Mutations in a nanobody designed against the replication activator protein Pra

Target, Pra from Actinomycetes (possibly a single domain): MAMHPIQKDISQSSCLLVTPAAPKVKDPQTGEIATHRETGETLYTVGVVEMLAGRADVLKITVPESGLSDGLAQGAPVRPVGLIALPWARIFNGQLSDGIAYRAEAVEAVK

Starting nanobody (VHH): EVQLVESGGGLVQAGGSLRLSCVASGIGSGLPIMAWYRQPPGNERDWVATIFFTTAFYADSVKGRFTVSRDNAKNTLYLQMNSLEPEDTATYYCWDPIRFIWGQGTLVTVSS

Modelled complex:
């Protein structure tokens, strides 16, 4: 069954890039790089601080290569486009693990 | 209510220095996160520097030459520009990302 993504509203947030884009490693043992299931594009991870109403959250966002604008540098203001949250949970050896994965169509420099 | 006003721009010879100021008015809570941008003639605005609380970040093109600082008692953001080059010619803007407010800009022209 397909999981339905949750749109994350950042219309009132400011975002700063804190971790520059790097290819997303799917398997650290083989060095395999994650690719987009539909397009085959290389996926990247960027680290972004979202600031809203005096609070700051660090988001690790997966974005396809075509969604990265030029000149994304640490500390630069950015705007994720089409940002979705994908909550996940699993039980392994009786231990619950959970989290939120973030994806975006693009991460653009604020102009 | 809240306004940002840049000043300190002008004409300067290559290799020279300028200090820009950005004074915030109508602010009750300080300026913990602020940025400088610049718009070269005929081009889009480019990010220059961010001050995030006590930490500063710089675009590669200005790193080592420009220094951003802040005086919270005066609600003022500064950009010290040294070793200026003709490609630094632009209108410089300060930006408050928390309040989504831009200043009006101050023109810097660097002649060869």
């Amino acid at each position: 069954m397909a999981m339905h993504p949750i749109q994350k509203d950042i219309s009132q947030s400011s975002c700063l890039l804190v971790t520059p884009a790097a290819p997303k490693v799917k398997d650290p043992q083989t060095g395999e790089i994650a690719t987009h299931r539909e397009t085959g594009e290389t996926l990247y991870t960027v680290g972004v601080v979202e600031m809203l109403a005096g609070r700051a959250d660090v988001l690790k966002i997966t974005v396809p290569e075509s969604g990265l604008s030029d000149g994304l540098a640490q500390g630069a203001p950015v705007r994720p486009v089409g940002l979705i949250a994908l909550p996940w949970a699993r039980i392994f050896n009786g231990q619950l693990s959970d989290g939120i994965a973030y994806r975006a169509e693009a991460v653009e420099a604020v102009k | 209510e809240v306004q940002l006003v840049e000043s300190g721009g002008g004409l300067v010879q290559a290799g020279g220095s300028l200090r820009l100021s950005c004074v915030a008015s109508g602010i009750g809570s300080g300026l913990p996160i602020m940025a400088w941008y610049r718009q070269p003639p005929g081009n889009e605005r480019d990010w220059v520097a961010t001050i995030f609380f006590t930490t500063a970040f710089y675009a590669d093109s200005v790193k080592g030459r420009f220094t951003v600082s802040r005086d919270n008692a005066k609600n003022t953001l500064y950009l010290q520009m040294n070793s200026l080059e003709p490609e630094d010619t632009a209108t410089y803007y300060c930006w408050d990302p928390i309040r989504f407010i831009w200043g009006q800009g101050t023109l810097v022209t660097v002649s060869s």

The site comprised target strand residues Ser14, Leu16 and Met51 and nearby loop residues, chiefly Ser13, Gln74 to Pro77, Val110 and Lys111. The nanobody, numbered sequentially along its chain, met it with all three CDRs and framework residues Tyr37, Asp46 and Trp47. All structures and effects on binding were computed, not measured. Each candidate was made from and compared with the template, the best design up to that point.

1. T50N changed binder Thr50 in CDR2, which packed against target Leu16 and hydrogen-bonded to the backbone of target Gly75. The predicted result was that binding deteriorated, and the starting design remained the template. No reliable pose was obtained. Asparagine is also polar, but its amide probably could not reproduce the geometry of threonine's hydroxyl and methyl groups.

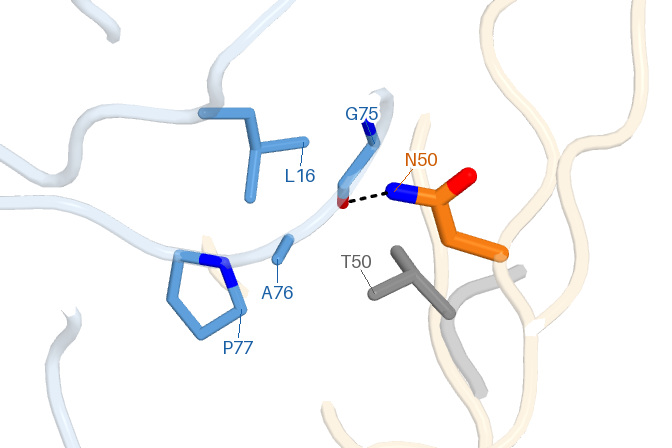
T50N, with the old side chain in gray, the new one in orange, and target Leu16 and Gly75 to Pro77 in blue. In every panel, a dashed line is a polar contact in that particular model; the text goes by what most predictions agree on, which may be fewer bonds.

2. I98A changed binder Ile98 in CDR3, which only grazed target Ser14. The variant's modelled grip was tighter than before, and it became the template. Ala98 likewise grazed Ser14, while binder Phe52 gained packing against target Val49. Removing largely unused bulk may have let the nanobody settle more closely.

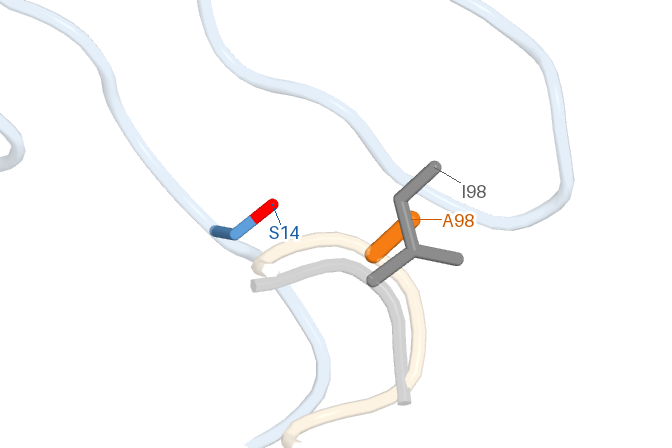
I98A beside target Ser14.

3. T50W replaced binder Thr50, the CDR2 contact with target Leu16 and the Gly75 backbone. Following this mutation, the nanobody was predicted to bind far less tightly, and the template was kept. The complex could not be modelled with confidence. An indole was probably too large for a space fitted by threonine.

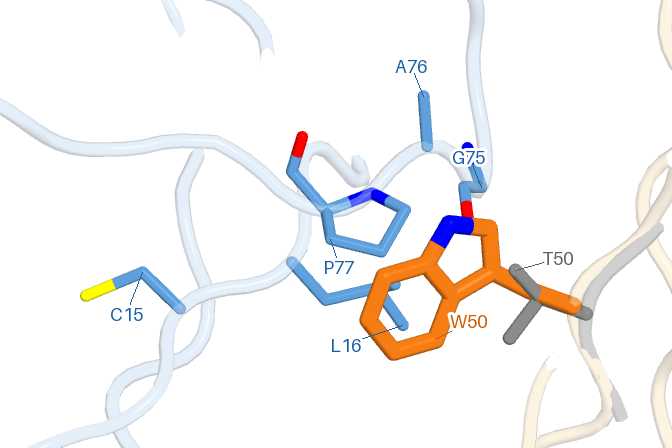
T50W laid onto the template's pose, with target Leu16 and Gly75 to Pro77.

4. F52V changed binder Phe52 in CDR2, which lay against target Leu16 and Val49. Predicted affinity was flagged as sharply down, so the mutation was dropped. No dependable pose emerged. Valine is hydrophobic, but presumably too short to cover this nonpolar patch as the ring had.

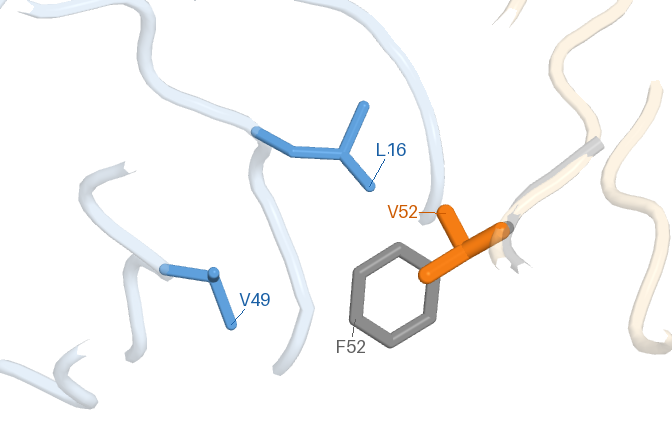
F52V laid onto the template's pose, with target Leu16 and Val49.

5. F52T replaced the same binder ring over target Leu16 and Val49. The variant's computed affinity appeared much lower than the template's, and it was set aside. Its placement was uncertain. Valine and threonine share a shape but differ in polarity, so lost reach and ring surface were the likely common cause.

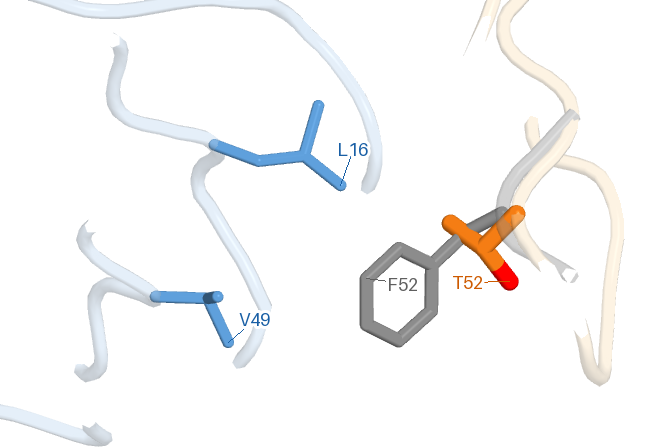
F52T laid onto the template's pose, with target Leu16 and Val49.

6. T50P altered binder Thr50, which touched target Leu16 and bonded to the Gly75 backbone. In the model, binding moved steeply downward, leaving the template unchanged. No trustworthy pose was found. Proline is compact, but it lacks a hydroxyl and may also have distorted the binder's strand.

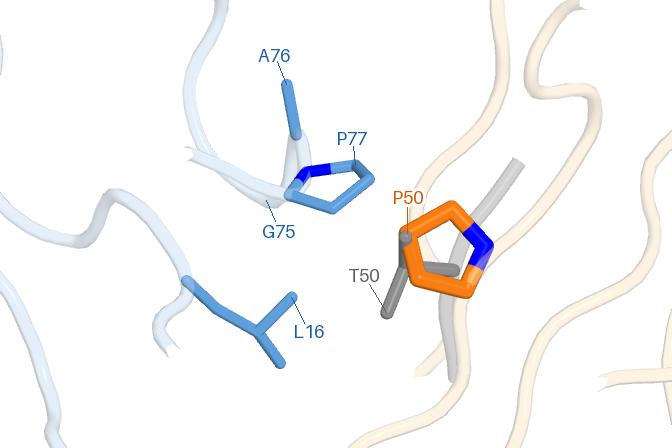
T50P near target Leu16 and Gly75 to Pro77.

7. F57Y changed binder Phe57 in CDR2, which rested on target Gln74 and Gly75. The predicted consequence was that binding deteriorated severely, and the template stood. The model gave no secure placement. The added hydroxyl may have crowded the loop or been buried without a partner, although the contacts did not explain so large an effect.

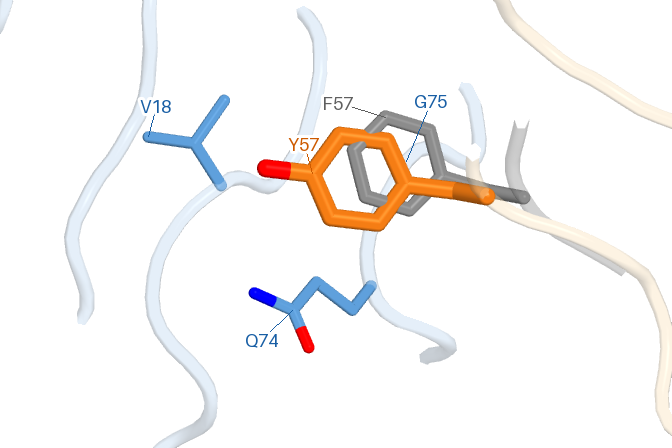
F57Y near target Val18, Gln74 and Gly75.

8. A98F changed binder Ala98 in CDR3, in marginal contact with target Ser14. The variant's computed grip was far looser than before, and alanine was retained. No pose was well supported. Together with the gain on shortening isoleucine, this suggested little tolerance for bulk here.

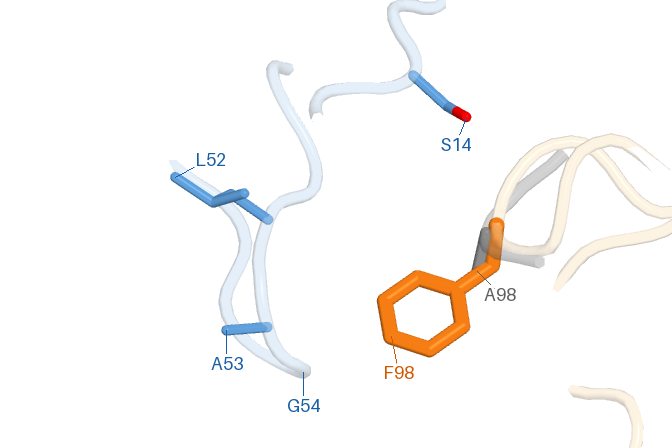
A98F near target Ser14 and Leu52 to Gly54.

9. P97R changed binder Pro97 in CDR3, whose backbone hydrogen-bonded to target Ser14. With this mutation, the nanobody was expected to bind much less tightly, and the template was kept. The binding mode was unresolved. A long, charged side chain probably suited the nearby nonpolar target surface poorly.

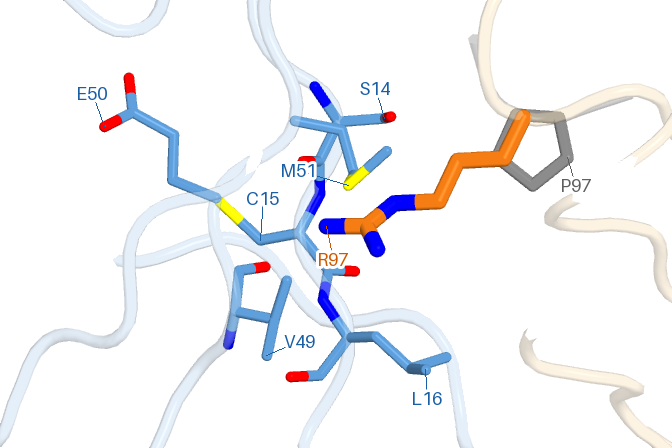
P97R laid onto the template's pose, with target Ser14 to Leu16 and Val49 to Met51.

10. F100I changed binder Phe100 in CDR3, which packed along target Gln12, Ser13 and Ser14. The affinity prediction registered a large fall, and the candidate was discarded. It had no reliable pose. Branched isoleucine presumably could not lie along this stretch as a flat ring could.

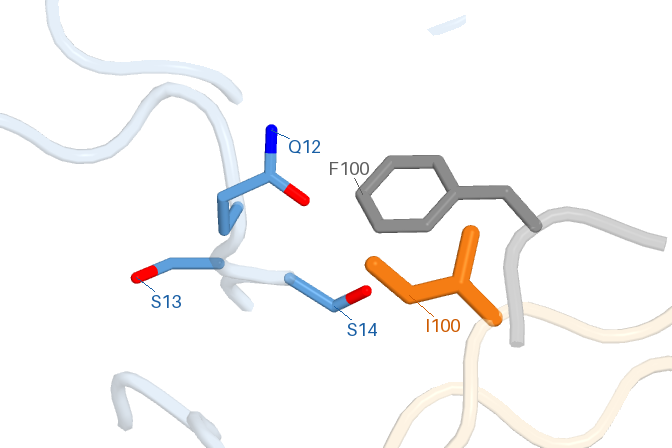
F100I beside target Gln12 to Ser14.

11. F57M replaced binder Phe57, the CDR2 ring on target Gln74 and Gly75. The variant's predicted affinity was far below that of the template, which stayed in place. No convincing complex was obtained. Glycine leaves the backbone exposed to flat partners, and flexible methionine probably covered it less well.

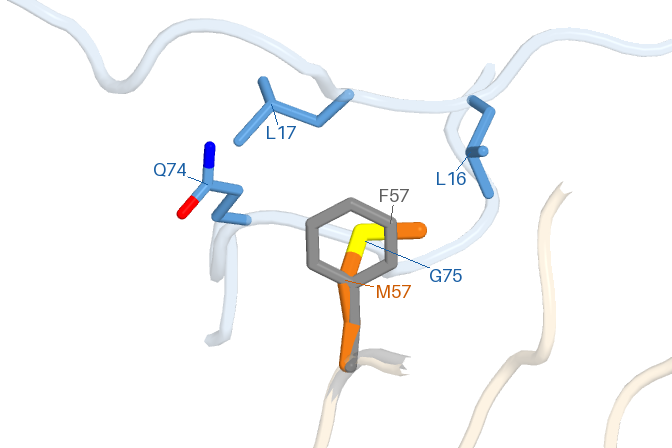
F57M laid onto the template's pose, with target Leu16, Leu17, Gln74 and Gly75.

12. T50I changed binder Thr50, which met target Leu16 and the Gly75 backbone. According to the model, binding dropped steeply, and threonine was retained. The pose was again uncertain. Isoleucine keeps threonine's branching but has an ethyl group in place of the hydroxyl. With asparagine, tryptophan and proline, it pointed to a need for both small size and a well-placed hydrogen bond.

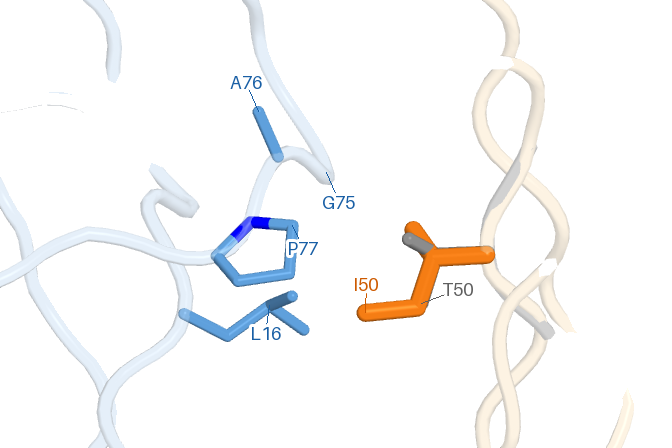
T50I laid onto the template's pose, with target Leu16 and Gly75 to Pro77.

13. F100M replaced binder Phe100, which lay along target Gln12 to Ser14. The computed outcome was that binding deteriorated greatly, and the template was unchanged. No placement could be trusted. Neither branched nor linear hydrophobic chains had substituted for the ring, suggesting that its shape mattered.

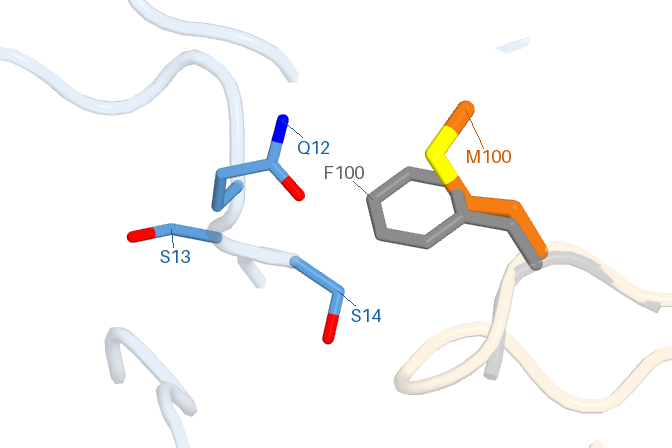
F100M laid onto the template's pose, with target Gln12 to Ser14.

14. I33T changed binder Ile33 in CDR1, which packed against target Met51. The variant's predicted grip was tighter, and it became the template, carrying I98A+I33T. Thr33 kept the Met51 contact and binder Phe52 gained one, while binder Phe100 lost its packing on target Ser14. The smaller side chain may have made room for Phe52 to reach the methionine.

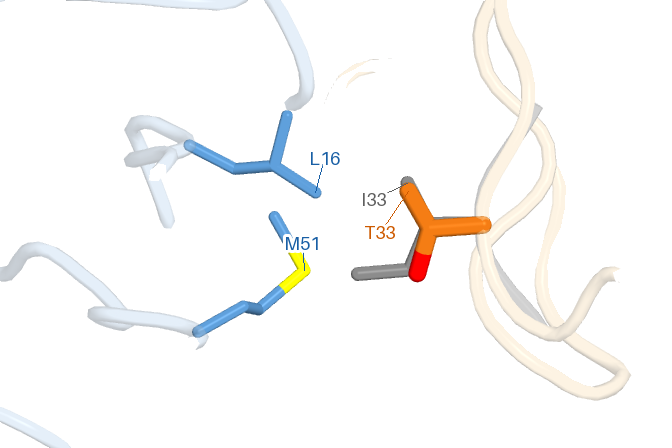
I33T beside target Leu16 and Met51.

15. P97V changed binder Pro97 in CDR3, which by then only brushed target Ser14. After this mutation, the nanobody was predicted to bind more tightly, and I98A+I33T+P97V became the template. The Val97 backbone hydrogen-bonded to Ser14, and binder Phe100 regained its packing there. Valine may have relaxed proline's backbone constraint while remaining compact and nonpolar, unlike arginine.

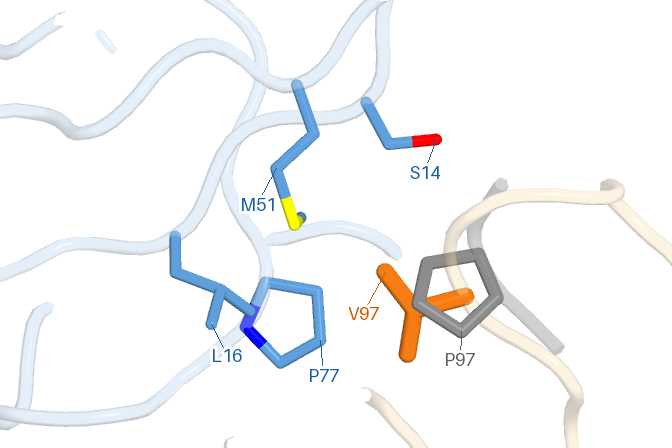
P97V among target Ser14, Leu16, Met51 and Pro77.

16. W95Y changed binder Trp95 in CDR3, which packed against target Pro77 and Val110. Predicted affinity was flagged as up, and the mutation joined the template. Tyr95 kept only the Val110 contact, but binder Val97 now packed on target Pro77 and binder Trp102 on target Lys111. Binder Tyr37 lost its packing on Lys111, and Val97 its backbone bond to Ser14. The smaller ring probably allowed a repacking that outweighed these losses.

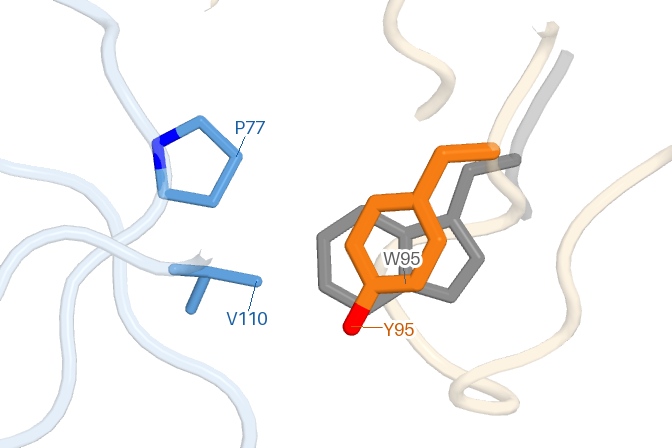
W95Y beside target Pro77 and Val110.

17. V97Y changed binder Val97 in CDR3, which rested against target Pro77. The variant's modelled affinity appeared much lower than the template's, and valine was kept. No credible pose resulted. Like arginine, tyrosine was probably too large for a position that accommodated proline and valine.

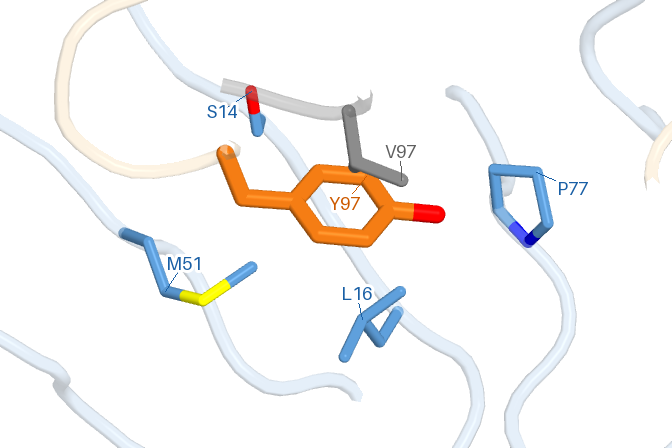
V97Y among target Ser14, Leu16, Met51 and Pro77.

18. A35N changed binder Ala35 in CDR1, which lightly touched target Pro77. In the model, binding moved far downward, and the template was retained. The complex was poorly defined. A larger, polar amide may have been crowded against nonpolar surface without a hydrogen-bond partner.

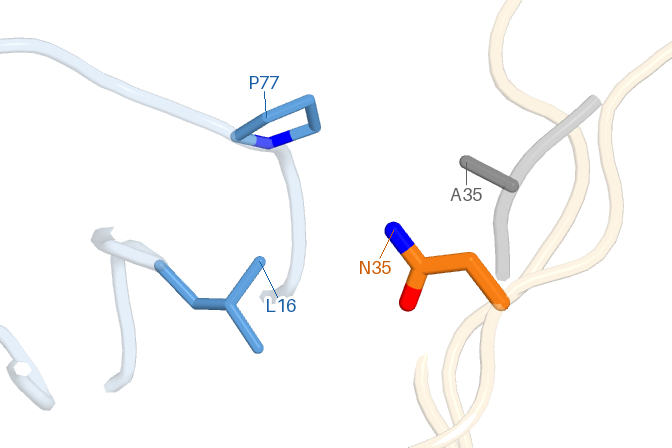
A35N near target Leu16 and Pro77.

19. F57P changed binder Phe57 in CDR2, which covered target Gln74 and Gly75. The predicted result was that binding deteriorated, and the mutation was not adopted. Pro57 packed on Gly75 alone. Binder Phe52 regained contact with target Val49, but binder Arg45 lost its hydrogen bond to the target Lys111 backbone, and binder Phe100 its packing on target Ser13. As with tyrosine and methionine, the replacement seemingly could not match phenylalanine's fit on this loop.

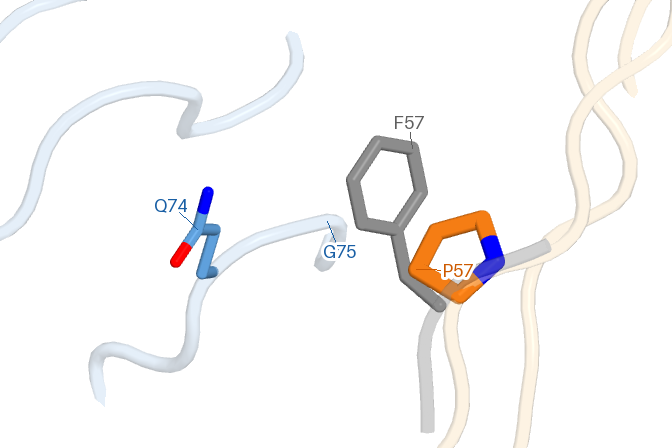
F57P beside target Gln74 and Gly75.

The best design overall was candidate 16, I33T+W95Y+P97V+I98A. It had a confidently modelled interface and was predicted to bind far better than the starting nanobody.

Final sequence: EVQLVESGGGLVQAGGSLRLSCVASGIGSGLPTMAWYRQPPGNERDWVATIFFTTAFYADSVKGRFTVSRDNAKNTLYLQMNSLEPEDTATYYCYDVARFIWGQGTLVTVSS

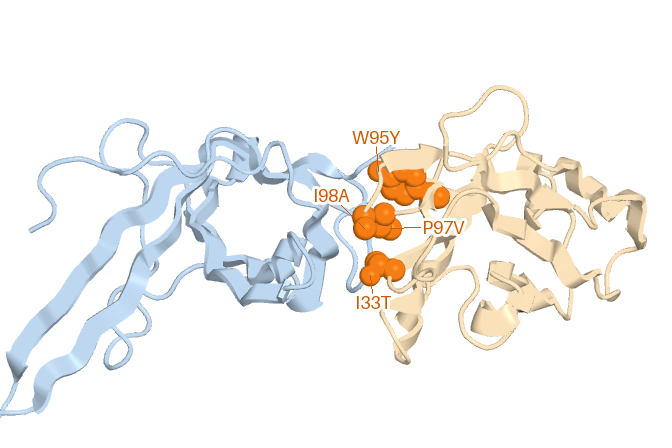
The final complex, with the target in pale blue, the binder in pale orange and the side chains that differ from the start as orange spheres.

Against this target, the predictions favored a binder with three phenylalanines: Phe52 on target Leu16 and Met51, Phe57 on target Gln74 and Gly75, and Phe100 on target Ser13 and Ser14. They also favored binder Thr50, small enough to sit against Leu16 while hydrogen-bonding to the Gly75 backbone. The binder's framework supplied further contacts, untested by mutation. Trp47 lay along target Ala73 and Gly75 to Pro77, Tyr37 packed on target Pro77 and Val110 and bonded to the Val110 backbone, and Arg45 and Trp102 engaged target Lys111.

Around these anchors, the predictions preferred modest side chains on the binder: threonine at 33 against target Leu16 and Met51, tyrosine rather than tryptophan at 95 against target Val110, valine at 97 against target Pro77, and alanine at 35 and 98. They argued against bulk at 97 or 98, an amide at 35, and every replacement tried for Thr50 or the three phenylalanines, even one as conservative as tyrosine at 57.